Researcher: The target is a C-type lectin domain-containing protein from snakes.

Target sequence: MEWNKGANGTTAGTNPRRSVPSNHKKDMIKCPPVTCPLDWIAHQGHCYKLSREEKNWNESQNFCILHNASLAKITDEEMDFVTMLTRNHVFWIGLKREPDQSWKWLDGSNATLKVRGKGEDCAFLHDDATASAGRCSNEHRYICKKNDPKRS

Starting minibinder: PPPPDPPPGDPDYHIALMMRYAREEKEQRRRGRSVTLQDVLTPEEYRHLEAKMRENPALREVLQ

The predicted pose of the binder on its target:
Amino acid sequence: MEWNKGANGTTAGTNPRRSVPSNHKKDMIKCPPVTCPLDWIAHQGHCYKLSREEKNWNESQNFCILHNASLAKITDEEMDFVTMLTRNHVFWIGLKREPDQSWKWLDGSNATLKVRGKGEDCAFLHDDATASAGRCSNEHRYICKKNDPKRS
Amino acid sequence: PPPPDPPPGDPDYHIALMMRYAREEKEQRRRGRSVTLQDVLTPEEYRHLEAKMRENPALREVLQ
């Protein structure tokens, strides 16, 4: 295996005077960040998990959080990519509201996506890039999204 | 308009190939036709994508 100090690791008479290269400050990451988890899809700085299993909205978000992610916030720029991944299925996304309040992404920003339907407080995504309100206790597949540590 | 495909060395090149296939497959399915990856991709593009799908089976699953 390589030694802990690639260029020079061991003692030289000048070791104490030689500044140690900073692992993160200058050129490159001293240790590559963890890539996206197995069975997640890396794209443009994010990692995406599209579940095969169905869960209600809260269970879906809890699963995403367990994997250091959240139900996906989907921007206009990533919509074509995401709809490629959601073929023939609907997926819970990170868009929710309090009753009679406006739709918000989980980060608190206002919805950038129209949500069809009234009376329900969780949103799921169709493969045609439209969203619908759904009862949060219903089970759907779900999309988790997190920053790709290698690319962010 | 869709952005141009990234160059072959880009880490997202295989995603662009998948999206090109998915768009064509959706269009042909609307017409009652089927297409394969090899109908849409050149042999070099197909080999590139197949290597990626061997590394990550989730890529193949989303195309199914």

Modeller: All structures and outcomes here are computed predictions, not measurements.

Researcher: The first trial is I15L. Ile15, in the binder's first helix, rests against the target's His43 and Phe81. Does the swap weaken binding?

Modeller: Yes, predicted binding is weaker. Leucine keeps those neighbours and adds the target's Ile41. Elsewhere, binder Asn56 gains a hydrogen bond to the backbone of target Leu38, while binder Pro11 leaves target Arg151. The contacts don't readily explain the drop; isoleucine's shape may fit better.

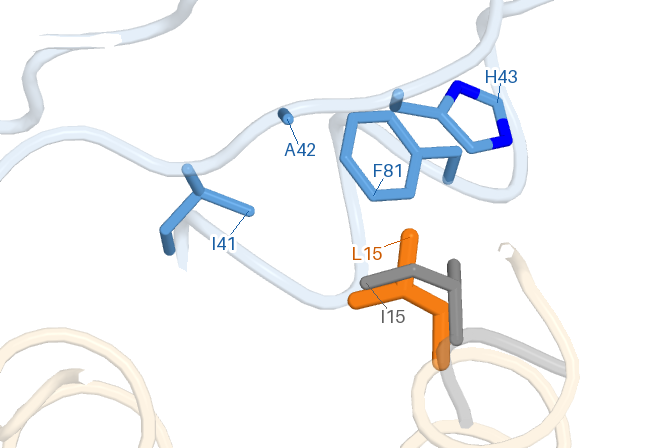
I15L, with the old side chain gray, the new one orange, and target Ile41, Ala42, His43 and Phe81 blue. Only one of the repeated predictions is pictured each time, with dashes for its possible hydrogen bonds; the discussion ignores those that don't recur across predictions.

Researcher: In the same helix, Lys26 hydrogen-bonds to the backbone of target Asp127, and Arg29 sits near the target's likewise positive Arg87. With K26R/R29H, is binding increased, decreased or unchanged?

Modeller: About unchanged in the prediction, so neither swap is kept. Arg26 only grazes target Thr83, Arg87 and Asp127, and His29 has no lasting contact. Relief of repulsion might offset the lost bond, or both positions may matter little.

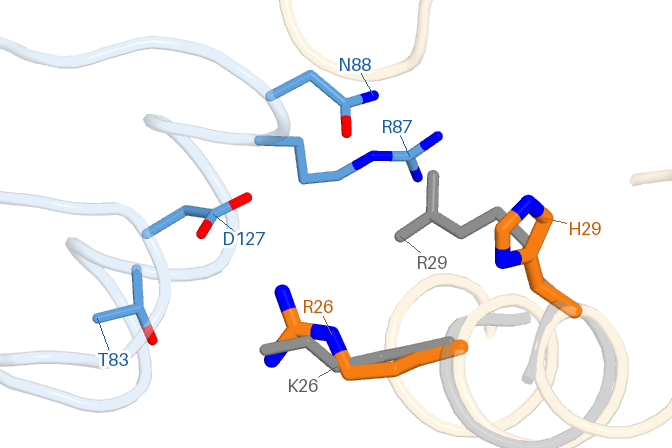
K26R/R29H beside target Thr83, Arg87, Asn88 and Asp127.

Researcher: K26M/L63Q replaces that lysine along with Leu63, in the binder's third helix, whose backbone hydrogen-bonds to target Arg87. Does it leave binding intact?

Modeller: No, it severely impairs predicted binding. Neither new residue holds on to the target. Since the Asp127 bond faded harmlessly in the previous trial, I suspect leucine helps position the binder's tail, but the swaps aren't separated.

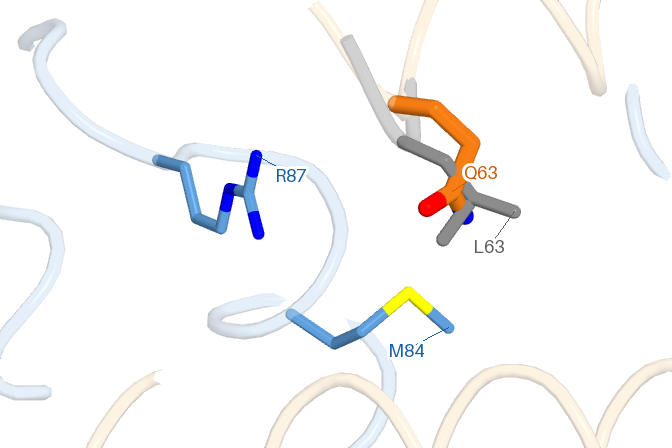
L63Q with target Met84 and Arg87.

Researcher: The binder's loop residue Asn56 hydrogen-bonds to the backbone of target Trp40. Which binds more strongly, N56I or the starting design?

Modeller: The starting design is predicted to, and it remains the best design so far. Isoleucine merely brushes target Leu38 and Trp40, and binder Glu25 loses its salt bridge to target Arg87. A hydrocarbon side chain cannot replace asparagine's hydrogen bond, which probably accounts for the cost.

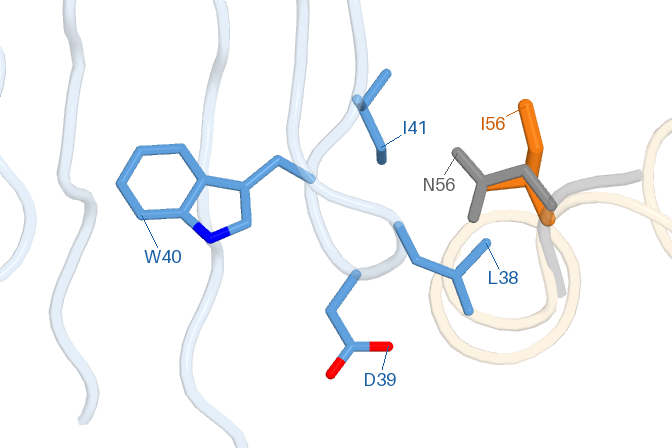
N56I near target Leu38, Asp39, Trp40 and Ile41.

Researcher: In the binder's opening loop, Pro11 leans on target Arg151. Its neighbour Asp12 forms a salt bridge with that arginine, touches target His43 and hydrogen-bonds to the backbone of target Gln44. Is P11V/D12E bad news for binding?

Modeller: No, the prediction is good news, and this becomes the best design so far. Val11 has no settled partner and the Arg151 contacts go. Glu12, however, keeps the backbone bond, lies against His43 and Gln44, and adds a hydrogen bond to His43. Its extra reach plausibly helps, though neither swap is isolated. Meanwhile binder Ile15 leaves His43, and binder Val62 trades target Ile41 for Met84 and gains a backbone hydrogen bond to target Arg87.

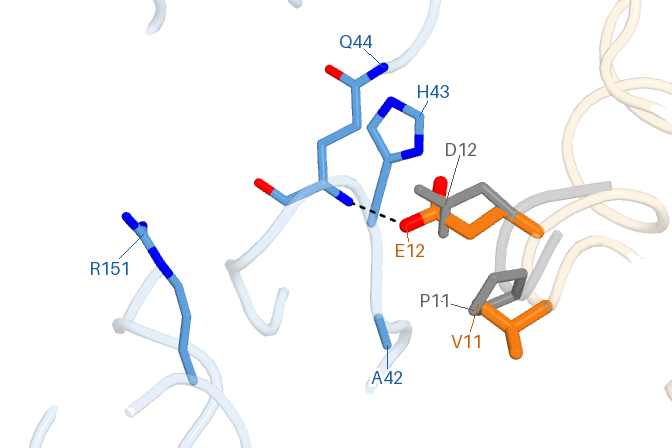
P11V/D12E with target Ala42, His43, Gln44 and Arg151.

Researcher: Glu61, in the binder's third helix, lies along target Arg52 and forms a salt bridge with it. Is binding better after E61K, or not?

Modeller: It's not; it's predicted to be worse. Lysine still touches Arg52, but the salt bridge disappears, as does binder Val62's bond to target Arg87. Turning attraction into repulsion is the likely cause.

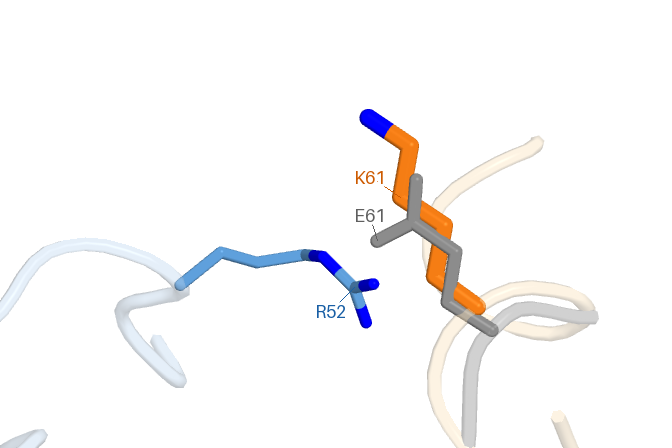
E61K next to target Arg52.

Researcher: Binder Val62 nestles against target Met84 and Leu85, with its backbone bonded to Arg87, while the binder's terminal Gln64 skims target Arg87 and Asn88. Does V62Y/Q64K make a weaker binder?

Modeller: Yes, a far weaker one, as modelled. Tyr62 touches target Ile41, Leu50 and Leu85 and hydrogen-bonds to the backbones of target Asp39 and Leu50, but gives up Met84 and Arg87. Lys64 only brushes Arg87. The large ring may unseat the helix despite its new contacts, although the lysine could contribute.

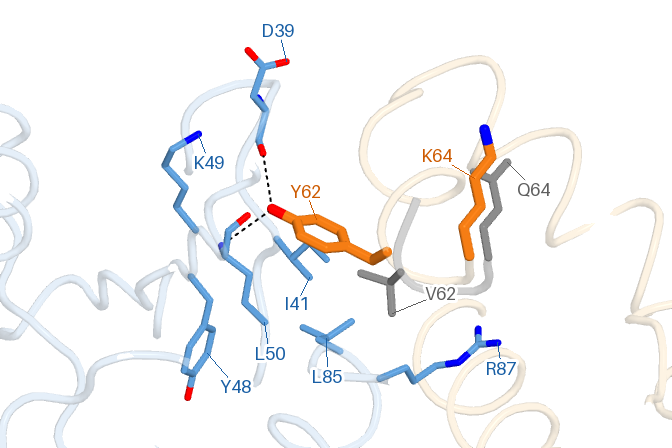
V62Y/Q64K among target Asp39, Ile41, Leu50, Leu85 and Arg87.

Researcher: Binder Glu12 hydrogen-bonds to the target's His43 and Gln44 backbone. Would you classify binding after E12L as increased, decreased or unchanged?

Modeller: Decreased, and sharply, in the prediction. Leucine makes only glancing contact with target Ala42, His43 and Gln44, although binder Ile15 regains His43. This lone swap suggests that glutamate's hydrogen bonds anchor the loop.

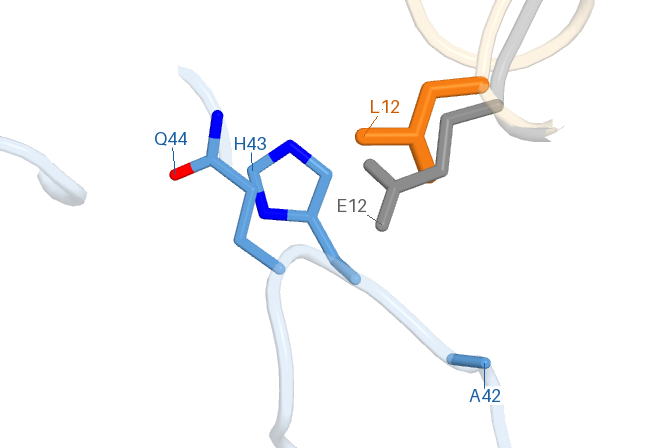
E12L beside target Ala42, His43 and Gln44.

Researcher: In the best design so far, binder Ile15 rests on target Phe81. Does I15N leave binding intact?

Modeller: No, modelled binding is badly impaired. Asparagine still meets Phe81 and hydrogen-bonds to the backbone of target Ala42, a residue binder Val11 now touches too. But binder Glu12 loses its hold on target His43 and its bond to Gln44. A polar group here seems to weaken hydrophobic packing and pull the neighbouring loop out of place.

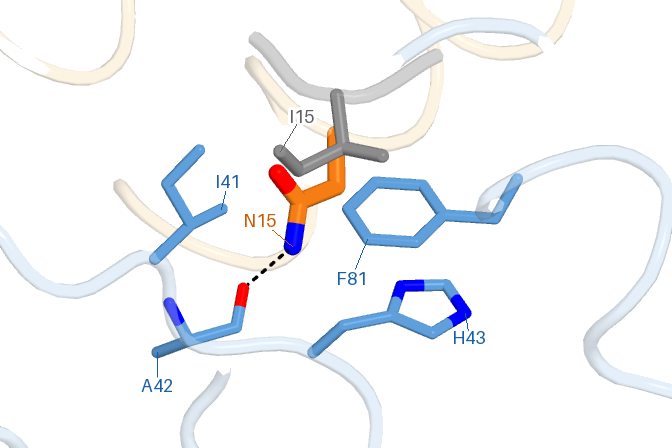
I15N with target Ile41, Ala42, His43 and Phe81.

Researcher: E12M/E61Y replaces the binder glutamate bonded to target His43 and Gln44, and the one paired with target Arg52. How does it rank against the best design so far?

Modeller: The best design so far is predicted to bind much more strongly. The variant has no reliable placement on the target, so its contacts can't be read. Losing both acidic groups is a plausible cause, as each position also suffers when changed alone.

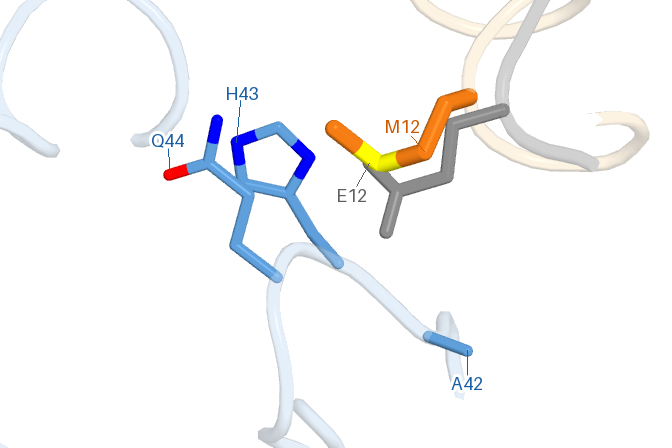
E12M overlaid on the earlier design's pose, with target Ala42, His43 and Gln44.

Researcher: I15A trims the binder side chain that meets target Phe81 to a methyl group. Is that bad news for binding?

Modeller: Yes, very bad news for predicted binding, and it is unclear where the variant sits. Alanine is probably too small to cover Phe81. With leucine and asparagine also faring worse, the site appears to favor isoleucine's combination of size, shape and hydrophobicity.

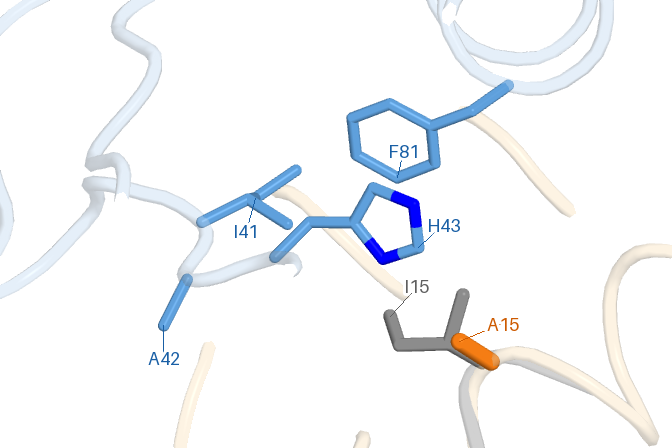
I15A superimposed on the earlier design's pose, with target Ile41, Ala42, His43 and Phe81.

Researcher: Glu25, in the binder's first helix, forms a salt bridge with target Arg87. Is binding better after E25D?

Modeller: Not better; it's predicted to be about the same, so Glu25 stays. Aspartate keeps the bridge, while binder Val62 shifts from target Met84 to Ile41. The long, flexible arginine can presumably accommodate either acid.

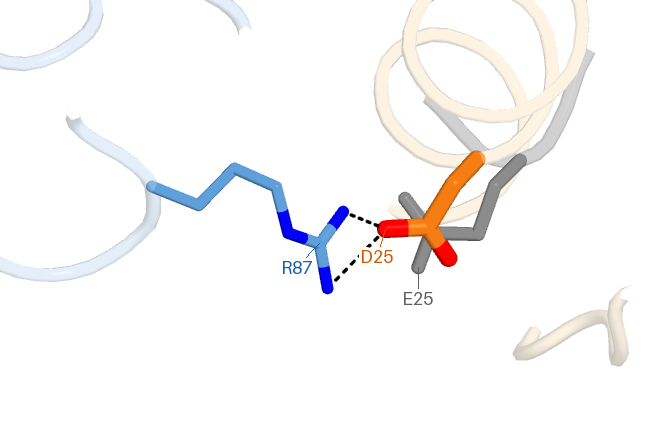
E25D next to target Arg87.

Researcher: E12V/L59A changes binder Glu12, the partner of target His43 and Gln44, and Leu59, which sits against target Ile41 from the binder's third helix. Is the result a weaker binder?

Modeller: Yes, it's expected to be much weaker, and no dependable arrangement emerges. Valine lacks glutamate's hydrogen-bonding group, and alanine offers less hydrophobic surface. Given E12L, the first loss might suffice, so the importance of Leu59 stays uncertain.

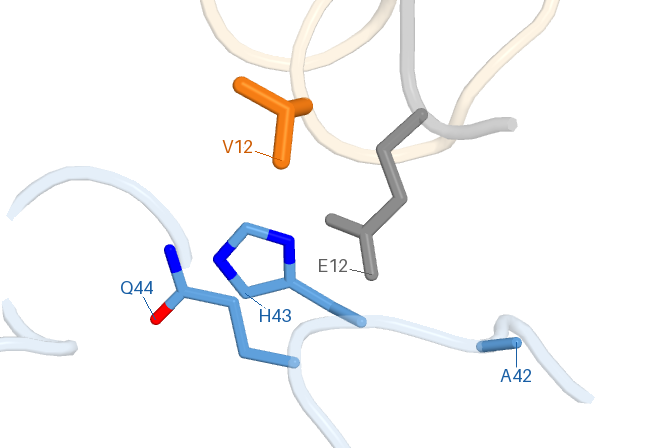
E12V laid over the earlier design's pose, with target Ala42, His43 and Gln44.

Researcher: Ala22, in the binder's first helix, touches target Met84. Does A22K leave binding increased, decreased or unchanged?

Modeller: Decreased, according to the prediction. Lysine keeps the Met84 contact, but binder Val62 moves from Met84 to target Ile41, and the backbones of binder Val62 and Leu63 let go of target Arg87. The longer, positive side chain may crowd the spot where the binder's first and third helices meet the target.

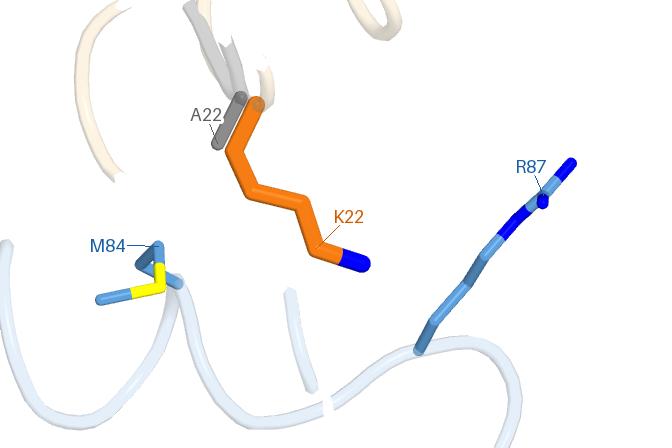
A22K with target Met84 and Arg87.

Researcher: Met19, in the binder's first helix, lies across Asp80, Phe81 and Met84 on a target helix. Does M19I leave binding intact?

Modeller: Yes, and it improves predicted binding, making this the best design so far. Isoleucine keeps the same partners, and binder Arg23 gains a salt bridge to target Asp80. The shorter, less flexible side chain may seat the helices together more snugly, letting those charges pair.

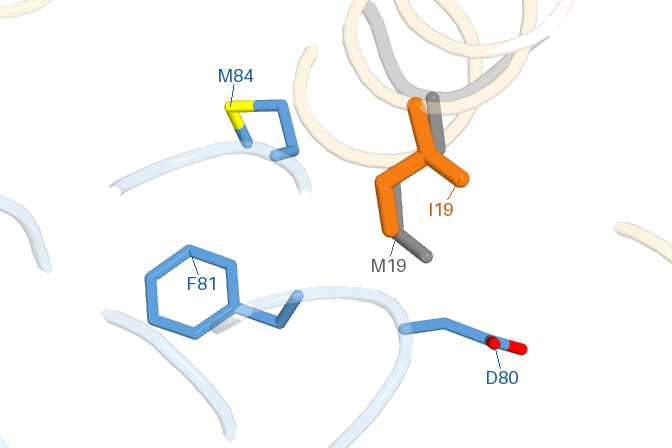
M19I against target Asp80, Phe81 and Met84.

Researcher: E12R/I19V alters that new isoleucine, on target Asp80, Phe81 and Met84, and the binder glutamate bonded to target His43 and Gln44. Is it bad news for binding?

Modeller: Yes, predicted binding is far worse, with no trustworthy pose to inspect. Arginine reverses the charge at position 12, and valine may underfill position 19. The first idea fits the other Glu12 replacements, but these effects can't be separated.

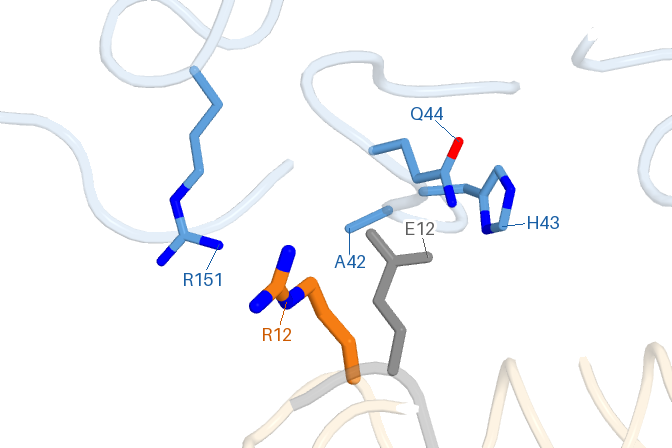
E12R placed on the earlier design's pose, with target Ala42, His43, Gln44 and Arg151.

Researcher: Which design is best overall?

Modeller: The one carrying P11V/D12E/M19I. It is predicted to bind better than the start, with a confidently modelled interface.

Final sequence: PPPPDPPPGDVEYHIALMIRYAREEKEQRRRGRSVTLQDVLTPEEYRHLEAKMRENPALREVLQ

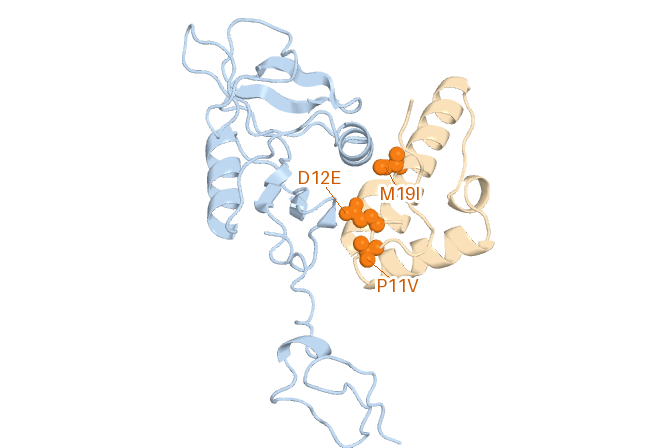
The whole final complex, with the target pale blue, the binder pale orange, and side chains that differ from the start as orange spheres.

Researcher: What does this target want from a binder?

Modeller: The predictions favor a closely fitted hydrophobic centre over the target's Ile41, Phe81, Met84 and Leu85. On the binder, that means isoleucine at 15 and 19, a small residue like alanine at 22, and probably a compact one like valine at 62. Binder Met18, Ala58 and Leu59 add packing, though no trial isolates them.

Around that centre, they favor polar partners: binder Glu12 for target His43 and Gln44, binder Asn56 for the target's Trp40 backbone, and binder Glu61 for target Arg52. Either acid at binder position 25 suits target Arg87, and binder Arg23 pairs with target Asp80.

They argue against nonpolar side chains at binder positions 12 and 56, lysine at 22 or 61, and a smaller, polar or differently branched residue at 15. Tyrosine at 62 and glutamine at 63 also look best avoided, although that evidence comes only from paired swaps.